The target is an XdhC Rossmann domain-containing protein from unclassified Elusimicrobiota, possibly a single domain of it.

Target sequence: MDKKTFVVIVTRGHMLDKECLAAAMKTSAPYIGMIGSRSKVPSAYKFLNKKGLHPEKDKRVYAPIGLNTGGKSPGAIAVSVLAEILAVHHGRDGKHMRL

Starting minibinder sequence: HDDPYDDWTDKEMLELAKSLKKLLKKEGDDLRIMIINPGEDGEPEVVAFTSSEKDNKSAKKAAKEFKKLLKEVRKDESFNQ

A model of the two together, with the target as the first chain:
């Protein structure tokens, strides 16, 4: 996998998201985003930590995925996700431009 | 805080993936995005695309490589124990 592929994990299930995150961390992708709640992401990380993987220390990993826009629909979240990807792609922090 | 994902099914996940694809096609940059979706029978659906082209050789290669890595993770008994 080349260094220009942005990985987006939008799975659910008992083990599937953990398996996909572990696999994505083996790639050289510059961005790895995973859907998940603020309550569920720490649980997935604890599981992976027991297996010697440290997504919380991997700067490419963004979970929960997306900028904190407050949008809740799949379409609104897609906007927040693409905005995060563009900020990473262009080397920007994704903060608002308000002075 | 109220996280929307707690009530999401495969339908909402796939709607997110579809929306991302549409937005990316309108973006002018040559980005490659690999989306790992819910699939059938507990298997993920892996789709890779670029903003300038739906089907290209590099996108298919990335998806194939990811599926290989996922199989290696699933075969690792220490990971699944």
């Amino acid at each position: 996998m080349d260094k220009k592929t942005f990985v987006v994990i939008v799975t659910r299930g008992h083990m599937l998201d953990k398996e996909c995150l572990a696999a994505a961390m083996k790639t050289s992708a510059p961005y790895i985003g995973m859907i998940g709640s603020r309550s569920k992401v720490p649980s997935a990380y604890k599981f992976l930590n027991k297996k010697g993987l440290h997504p919380e220390k991997d700067k490419r990993v963004y979970a929960p995925i997306g900028l904190n826009t407050g949008g809740k629909s799949p379409g609104a979240i897609a906007v927040s996700v693409l905005a995060e990807i563009l900020a990473v792609h262009h080397g920007r922090d994704g903060k608002h431009m308000r002075l | 805080h109220d996280d929307p994902y707690d009530d999401w099914t495969d339908k909402e996940m796939l709607e997110l993936a579809k929306s991302l694809k549409k937005l990316l096609k309108k973006e002018g940059d040559d980005l490659r995005i690999m989306i790992i979706n819910p699939g059938e029978d507990g298997e993920p659906e892996v789709v890779a695309f670029t903003s300038s082209e739906k089907d290209n050789k590099s996108a298919k290669k990335a998806a194939k490589e990811f599926k290989k890595l996922l199989k290696e993770v699933r075969k690792d008994e220490s990971f699944n124990q």

All structures and binding outcomes here come from a model, and none is an experimental measurement.

## Positions 27, 29 and 70

What happens when the binder takes two loop substitutions, E27Q and D29P, along with L70I in its second helix? Predicted affinity stays about level with the parent sequence, the best design so far, which is kept.

Gln27 finds the target's Leu82, but Pro29 gives up the aspartate's hydrogen bond to target His90. Ile70 only grazes target Cys20 and Ala23, where leucine rests against both and Glu19. These gains and losses may offset one another, or each may matter little.

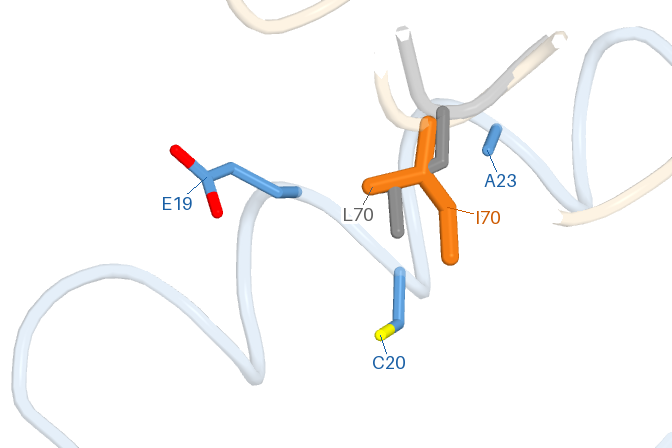
L70I near target Glu19, Cys20 and Ala23, with the old side chain gray, the new one orange and target residues blue. Dashes in these pictures mark polar contacts in a single prediction; the description keeps to bonds found in a majority of the models.

## Position 70

What about shortening that same leucine with L70V alone? Computed binding hardly moves, and the parent sequence stays.

Valine keeps target Cys20 but no longer reaches Glu19 or Ala23. Together with the isoleucine candidate, this suggests that the exact shape of this hydrophobic side chain is not critical.

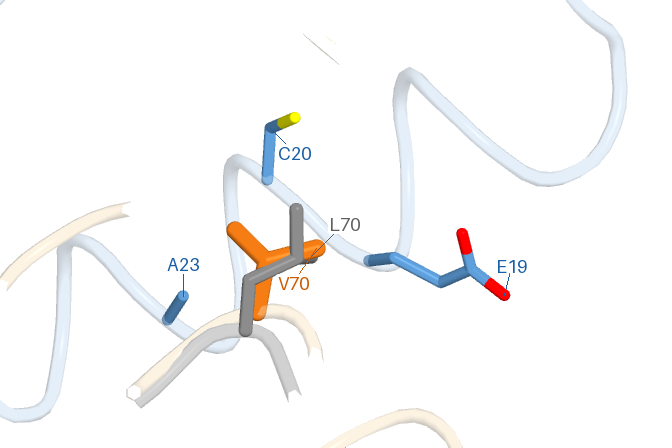
L70V beside target Glu19, Cys20 and Ala23.

## Position 34

How does the binder's first strand respond to M34K? The substitution is computed to be unfavorable and is dropped.

Both residues form backbone hydrogen bonds with target Phe6 and Val8, pairing the binder's strand with the target's. Methionine also lies against target Met1 and Val7, whereas lysine trades those for Thr5. The likely cost is a charge placed in a hydrophobic spot.

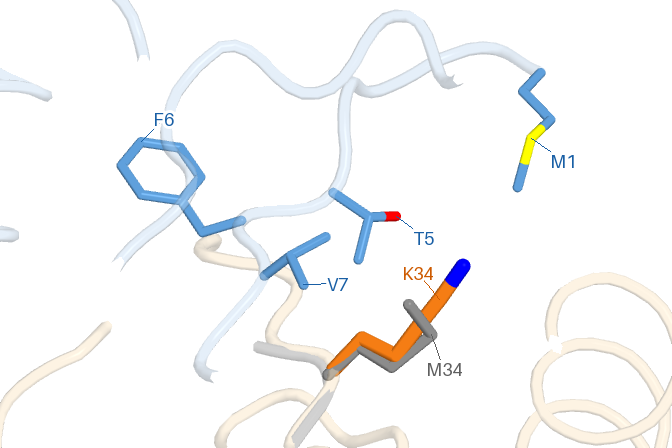
M34K with target Met1, Thr5, Phe6 and Val7.

## Position 20

What does an aromatic ring do in the first helix, as in L20F? Predicted affinity is essentially unchanged, so leucine remains.

Phenylalanine keeps the leucine's contacts with target Val81 and Leu82 and adds Val8 and Ile85. Meanwhile, binder Glu12 loses target Pro74 and binder Leu23 loses target Ala78. The ring seems to fit, perhaps at the expense of packing elsewhere along the helix.

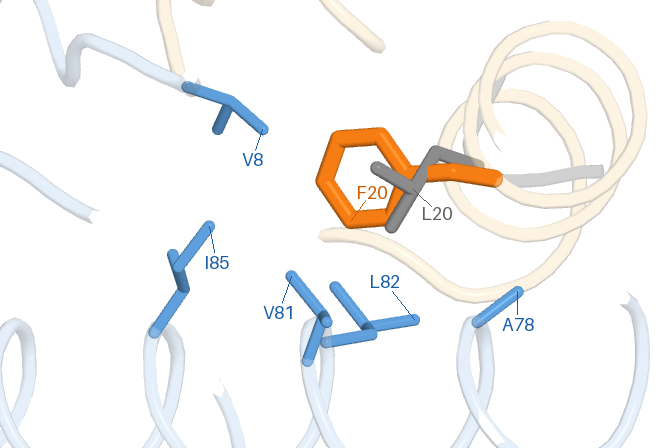
L20F among target Val8, Ala78, Val81, Leu82 and Ile85.

## Position 37

And if the first strand exchanges a polar residue for a nonpolar one, with N37L? Computed binding goes up, and this candidate becomes the parent sequence.

Asparagine only brushes target Val10 and Thr11, while leucine settles against Val10. A valine side chain offers an amide no hydrogen-bond partner, so a hydrocarbon neighbor probably suits it better. The gain comes even though binder Trp8 loses touch with target Ile35.

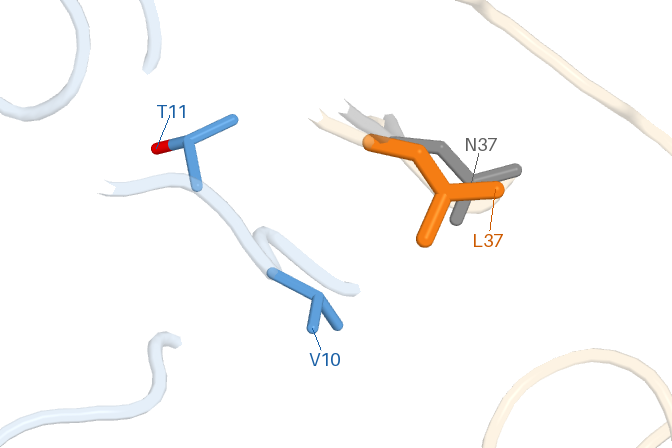
N37L next to target Val10 and Thr11.

## Position 1

Does H1N, at the binder's amino terminus, make a difference? The prediction is about the same, and the parent sequence is retained.

Neither histidine nor asparagine makes lasting contact with the target, so the substitution has little to act on.

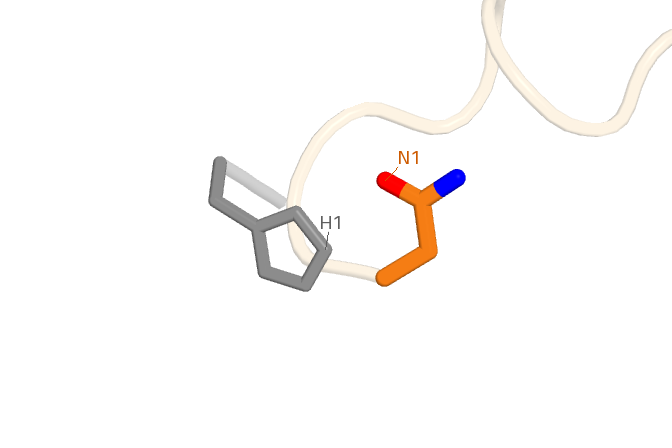
H1N, with the old binder laid onto the new pose and no target residue close enough to draw.

## Position 65

What follows from reversing a charge in the second helix with E65R? Computed binding holds steady, and the substitution is not carried forward.

Glutamate sits near the like-charged target Asp2, and arginine turns that pairing into a salt bridge. This looks attractive, but water competes strongly for charged groups, which may be why the new bridge adds nothing clear.

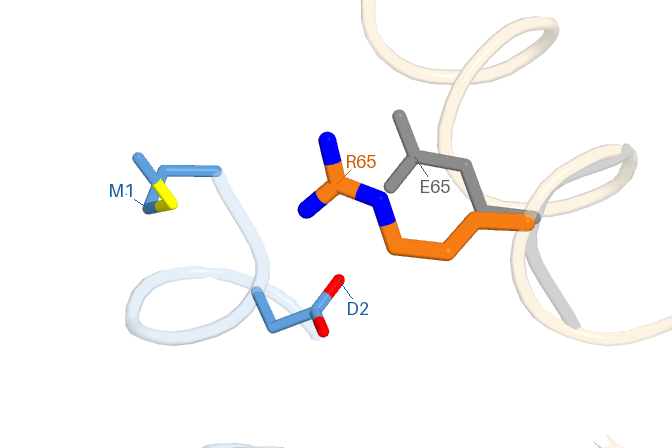
E65R near target Met1 and Asp2.

## Positions 23, 62 and 65

How does a candidate fare with L23S in the first helix and A62P and E65Q in the second? Predicted affinity decreases, and all three are discarded.

Leu23 covers target Ala78 and Val79, but the small, polar serine merely skims Leu82. Pro62 sits more closely against target Met1 than alanine does, and Gln65 hydrogen-bonds to that residue's backbone. Lost hydrophobic packing is a plausible cause, as is proline's tendency to disrupt helices, but this candidate cannot separate them.

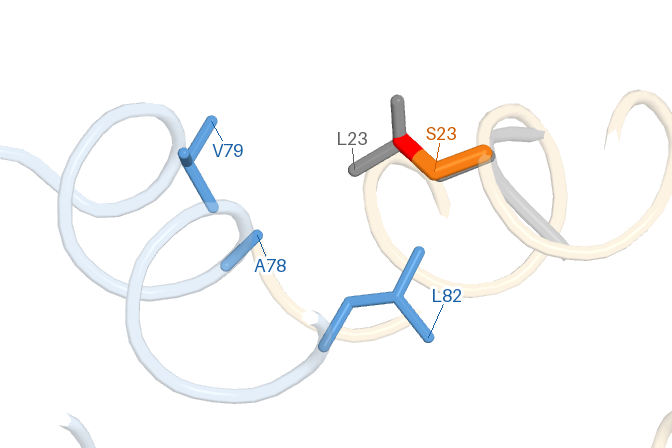
L23S with target Ala78, Val79 and Leu82.

## Position 15

What if E15N removes a charge from the first helix? The substitution is computed to be roughly neutral, and glutamate stays.

Both side chains lie against target Pro74, a contact that apparently needs no charge. Elsewhere, the salt bridge from binder Asp6 to target Lys40 disappears with no evident penalty.

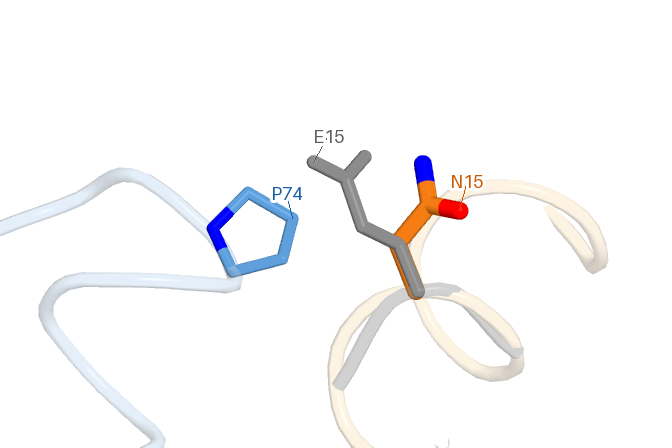
E15N beside target Pro74.

## Positions 3, 66 and 81

Where does the combination of D3N and Q81M, near the binder's ends, with F66V in the second helix leave us? Predicted affinity is much as before, so the parent sequence stands.

Asn3 touches target Ser37 as aspartate does, and Met81, like glutamine, hardly reaches target Lys51. The larger difference is at 66, where phenylalanine spans target Cys20, Ala23 and Ala24 but valine only glances off Met1 and Thr27. The ring appears dispensable, at least in this combination.

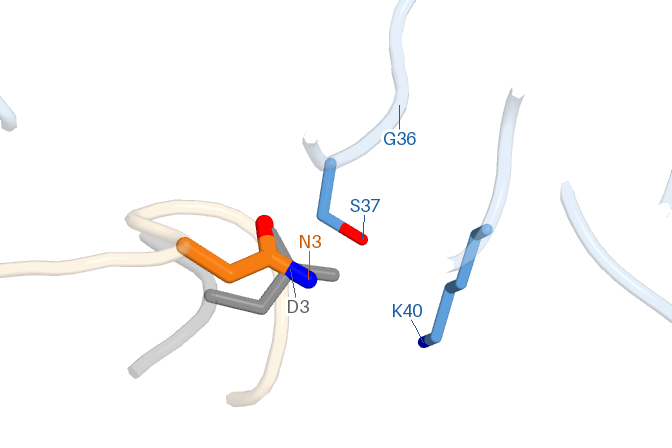
D3N near target Gly36, Ser37 and Lys40.

## Position 16

What comes of enlarging a first-helix leucine with L16Y? Computed binding goes down, and leucine is kept.

Leu16 nestles among target Val10, Ile77 and Ala78. Tyrosine touches these and also Val8, Ile35, Pro74 and Val81, so a longer list of contacts need not mean a better design. The ring may crowd this hydrophobic pocket, and its hydroxyl may be costly to bury there.

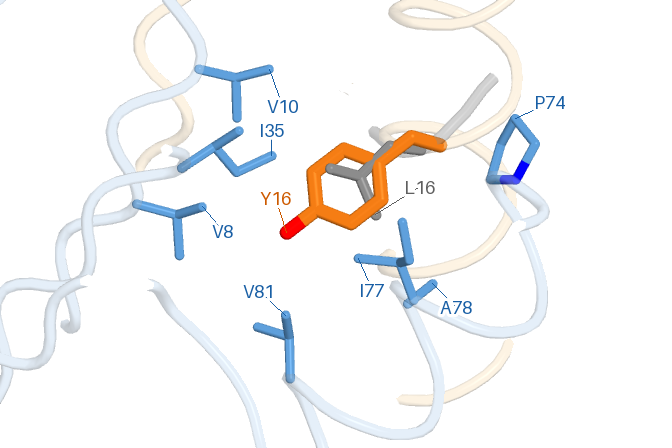
L16Y among target Val8, Val10, Ile35, Pro74, Ile77, Ala78 and Val81.

## Positions 30, 34 and 66

What is the joint effect of D30P in a loop, M34V in the first strand and F66M in the second helix? Predicted affinity increases, and all three enter the parent sequence.

Pro30 gives up the aspartate's salt bridge with target Lys4. Val34 preserves the backbone pairing with target Phe6 and Val8, while its side chain shifts from Val7 to Met1. Met66 keeps target Ala23 and Ala24 and exchanges Cys20 for Met1. Nearby, binder Ile33 and Ile35 both come to rest on target Val8.

Valine favors strands and, unlike the earlier lysine, keeps position 34 nonpolar, so the paired strands may fit more snugly. Still, no single substitution can be given the credit.

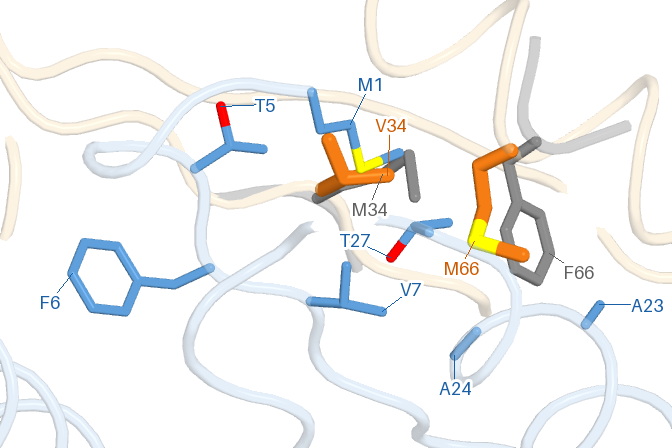
F66M and M34V with target Met1, Thr5, Phe6, Val7, Ala23, Ala24 and Thr27.

## Position 7

How much does D7N, in the binder's opening loop, matter? Computed binding shows no real change, and aspartate remains.

Neither residue engages the target consistently. The neighboring Asp6 again loses its salt bridge to target Lys40, which suggests that this bridge contributes little.

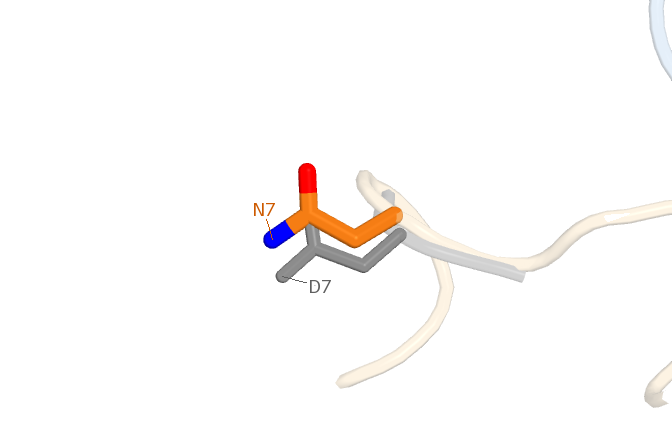
D7N, with no target residue close enough to draw.

## Positions 19, 32 and 36

What happens with S19N in the first helix plus R32K and I36W in the first strand? The set is computed to be about neutral and is not adopted.

Asn19 meets target Gly75 more fully than serine does. Lys32 retains the arginine's backbone pairing and its salt bridge to target Asp2, but not its hydrogen bond to Thr5. Trp36 stays paired with target Val8 and Val10 and keeps Cys20, trading Thr11 for Ile9, Ala23 and Ala24. Binder Met66 loses those same alanines, so tryptophan may simply be taking over a surface that is already covered.

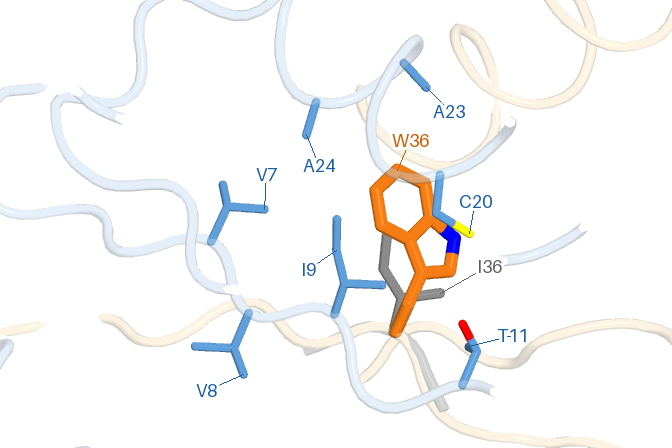
I36W among target Val7, Val8, Ile9, Thr11, Cys20, Ala23 and Ala24.

## Position 42

What if a loop glycine acquires a charged side chain through G42E? Predicted affinity neither rises nor falls appreciably, so glycine stays.

Glycine makes only faint contact with the target's Leu16, and glutamate has no stable partner on the target. The position seems peripheral.

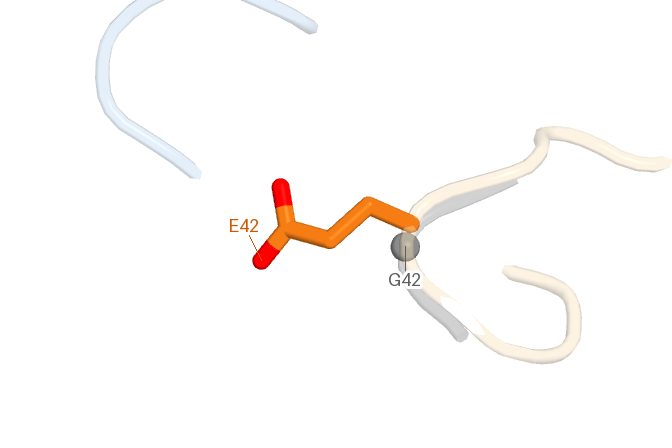
G42E, with no target residue near enough to be shown.

## Position 12

Does shortening an acidic side chain in the first helix, with E12D, change anything? Computed binding is comparable, and the parent sequence carries on.

Aspartate reaches target Pro74 just as glutamate does, so the extra length seems unnecessary. Binder Asp3 loses a hydrogen bond to the backbone of target Arg38, without apparent cost.

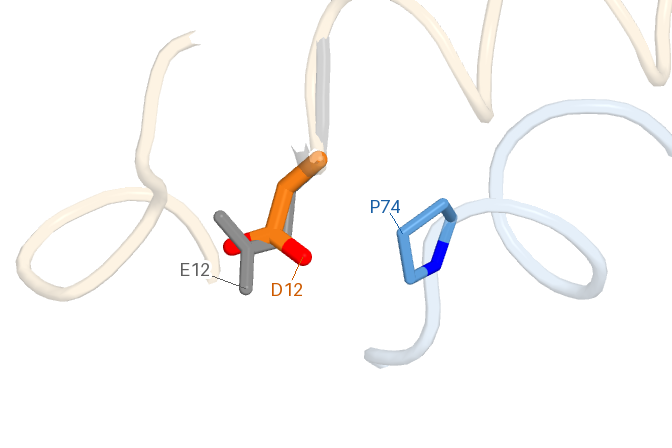
E12D against target Pro74.

## Position 8

How does the opening loop respond when W8L replaces its tryptophan? Predicted affinity remains similar, and tryptophan is retained.

Trp8 lies on target Pro74 and Ile77. Leucine keeps Ile77 and adds a backbone hydrogen bond with target Arg12, while binder Tyr5 picks up target Pro64 and Ile65. The loop may rearrange enough to make up for the missing ring.

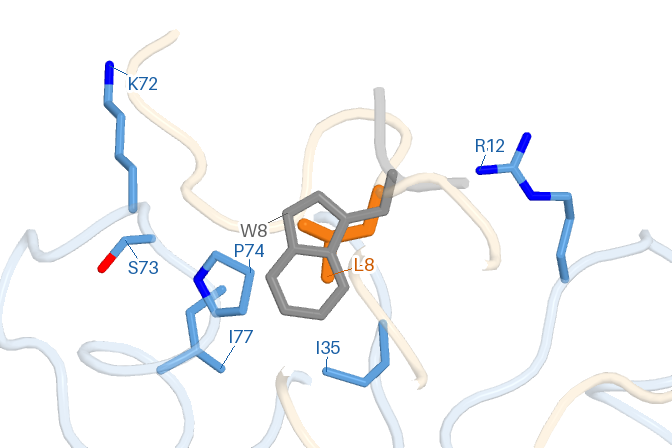
W8L with target Arg12, Ile35, Lys72, Ser73, Pro74 and Ile77.

## Position 4

And what of P4D, which adds an acid to the same loop? The computed effect is negligible, so proline stays.

Both residues touch target Lys72, and aspartate also forms a salt bridge with it. Next door, however, binder Asp3 lets go of target Ser37 and Arg38. As with E65R, a new salt bridge brings no net predicted gain.

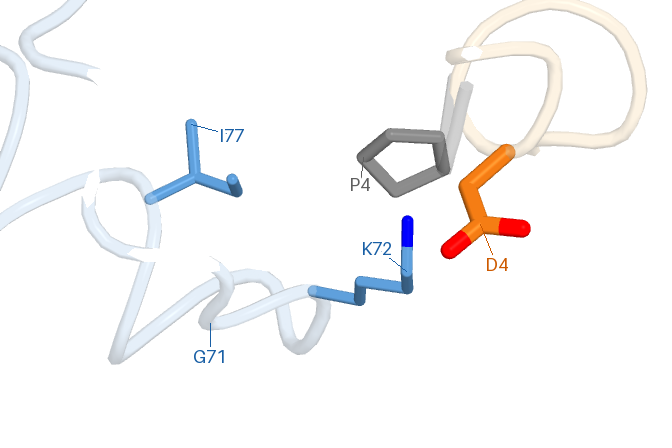
P4D near target Gly71, Lys72 and Ile77.

## Positions 16, 34 and 65

What results from L16W in the first helix, V34W in the first strand and E65V in the second helix? Computed binding goes down sharply, and the candidate is set aside.

Trp16 extends beyond the leucine's pocket to target Val8, Pro74 and Val81. Trp34 keeps the backbone pairing and target Met1, and adds Thr5 and Val7. Val65 loses the glutamate's hydrogen bond to the backbone of target Met1. Around them, the binder's Met13, Leu20 and Ile33 lose target Thr11, Ala78 and Val8, respectively.

Bulky rings may be pushing their neighbors off the target. That would agree with L16Y, although the blame cannot be divided among these substitutions.

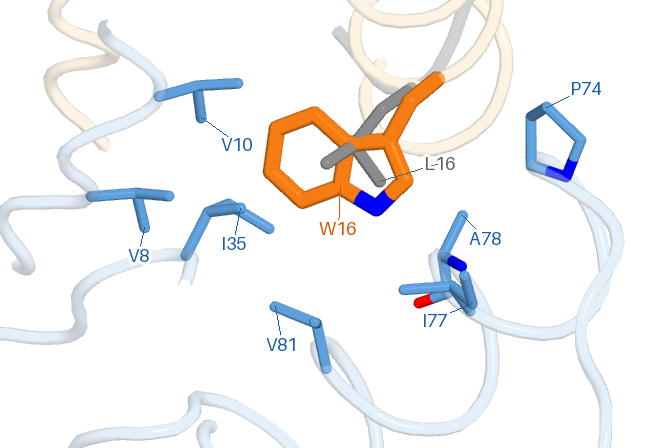
L16W among target Val8, Val10, Ile35, Pro74, Ile77, Ala78 and Val81.

## What the predictions favor

The best design overall carries D30P, M34V, N37L and F66M. Its predicted affinity is higher than that of the starting binder, and its interface is modelled with confidence.

Final sequence: HDDPYDDWTDKEMLELAKSLKKLLKKEGDPLRIVIILPGEDGEPEVVAFTSSEKDNKSAKKAAKEMKKLLKEVRKDESFNQ

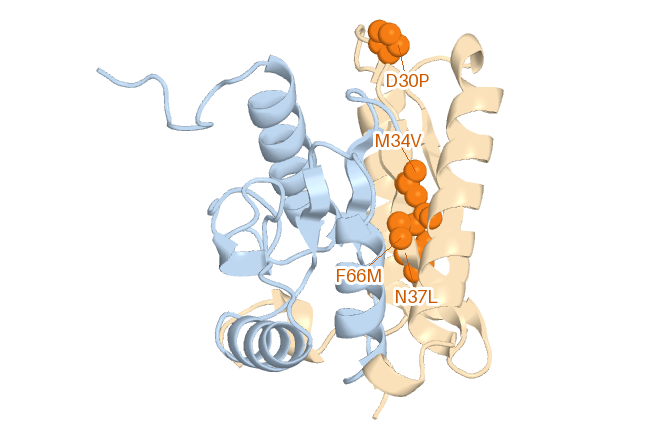
The final complex, with the target pale blue, the binder pale orange and side chains that differ from the start as orange spheres.

The predictions favor a binder strand whose residues 32, 34 and 36 pair through the backbone with the target's Lys4 to Val10 stretch. Nonpolar side chains suit it: valine at 34, isoleucines at 33 and 35 over target Val8, and leucine at 37 against target Val10. Of these, only Leu37 shows a benefit in isolation.

In the first helix, binder Leu16, Leu20 and Leu23 cover the hydrophobic surface formed by target Val10, Ile77, Ala78, Val79, Val81 and Leu82. Leucine is preferred at 16, while 20 also accepts phenylalanine. In the second helix, Met66 and Leu70 face the target's Glu19 to Ala24 region, and both positions tolerate other nonpolar shapes. Binder Tyr5, Met13, Arg74 and Phe79 also make contacts, but no candidate tests them.

The predictions argue against aromatic bulk at binder position 16 and lysine at 34. They also give reason for caution with tryptophan at 34, serine at 23 and proline at 62, each seen only in an unfavorable combination. Added salt bridges and substitutions in the opening loop make little computed difference. What this target appears to want is a paired strand backed by well-fitting, moderately sized hydrophobic side chains.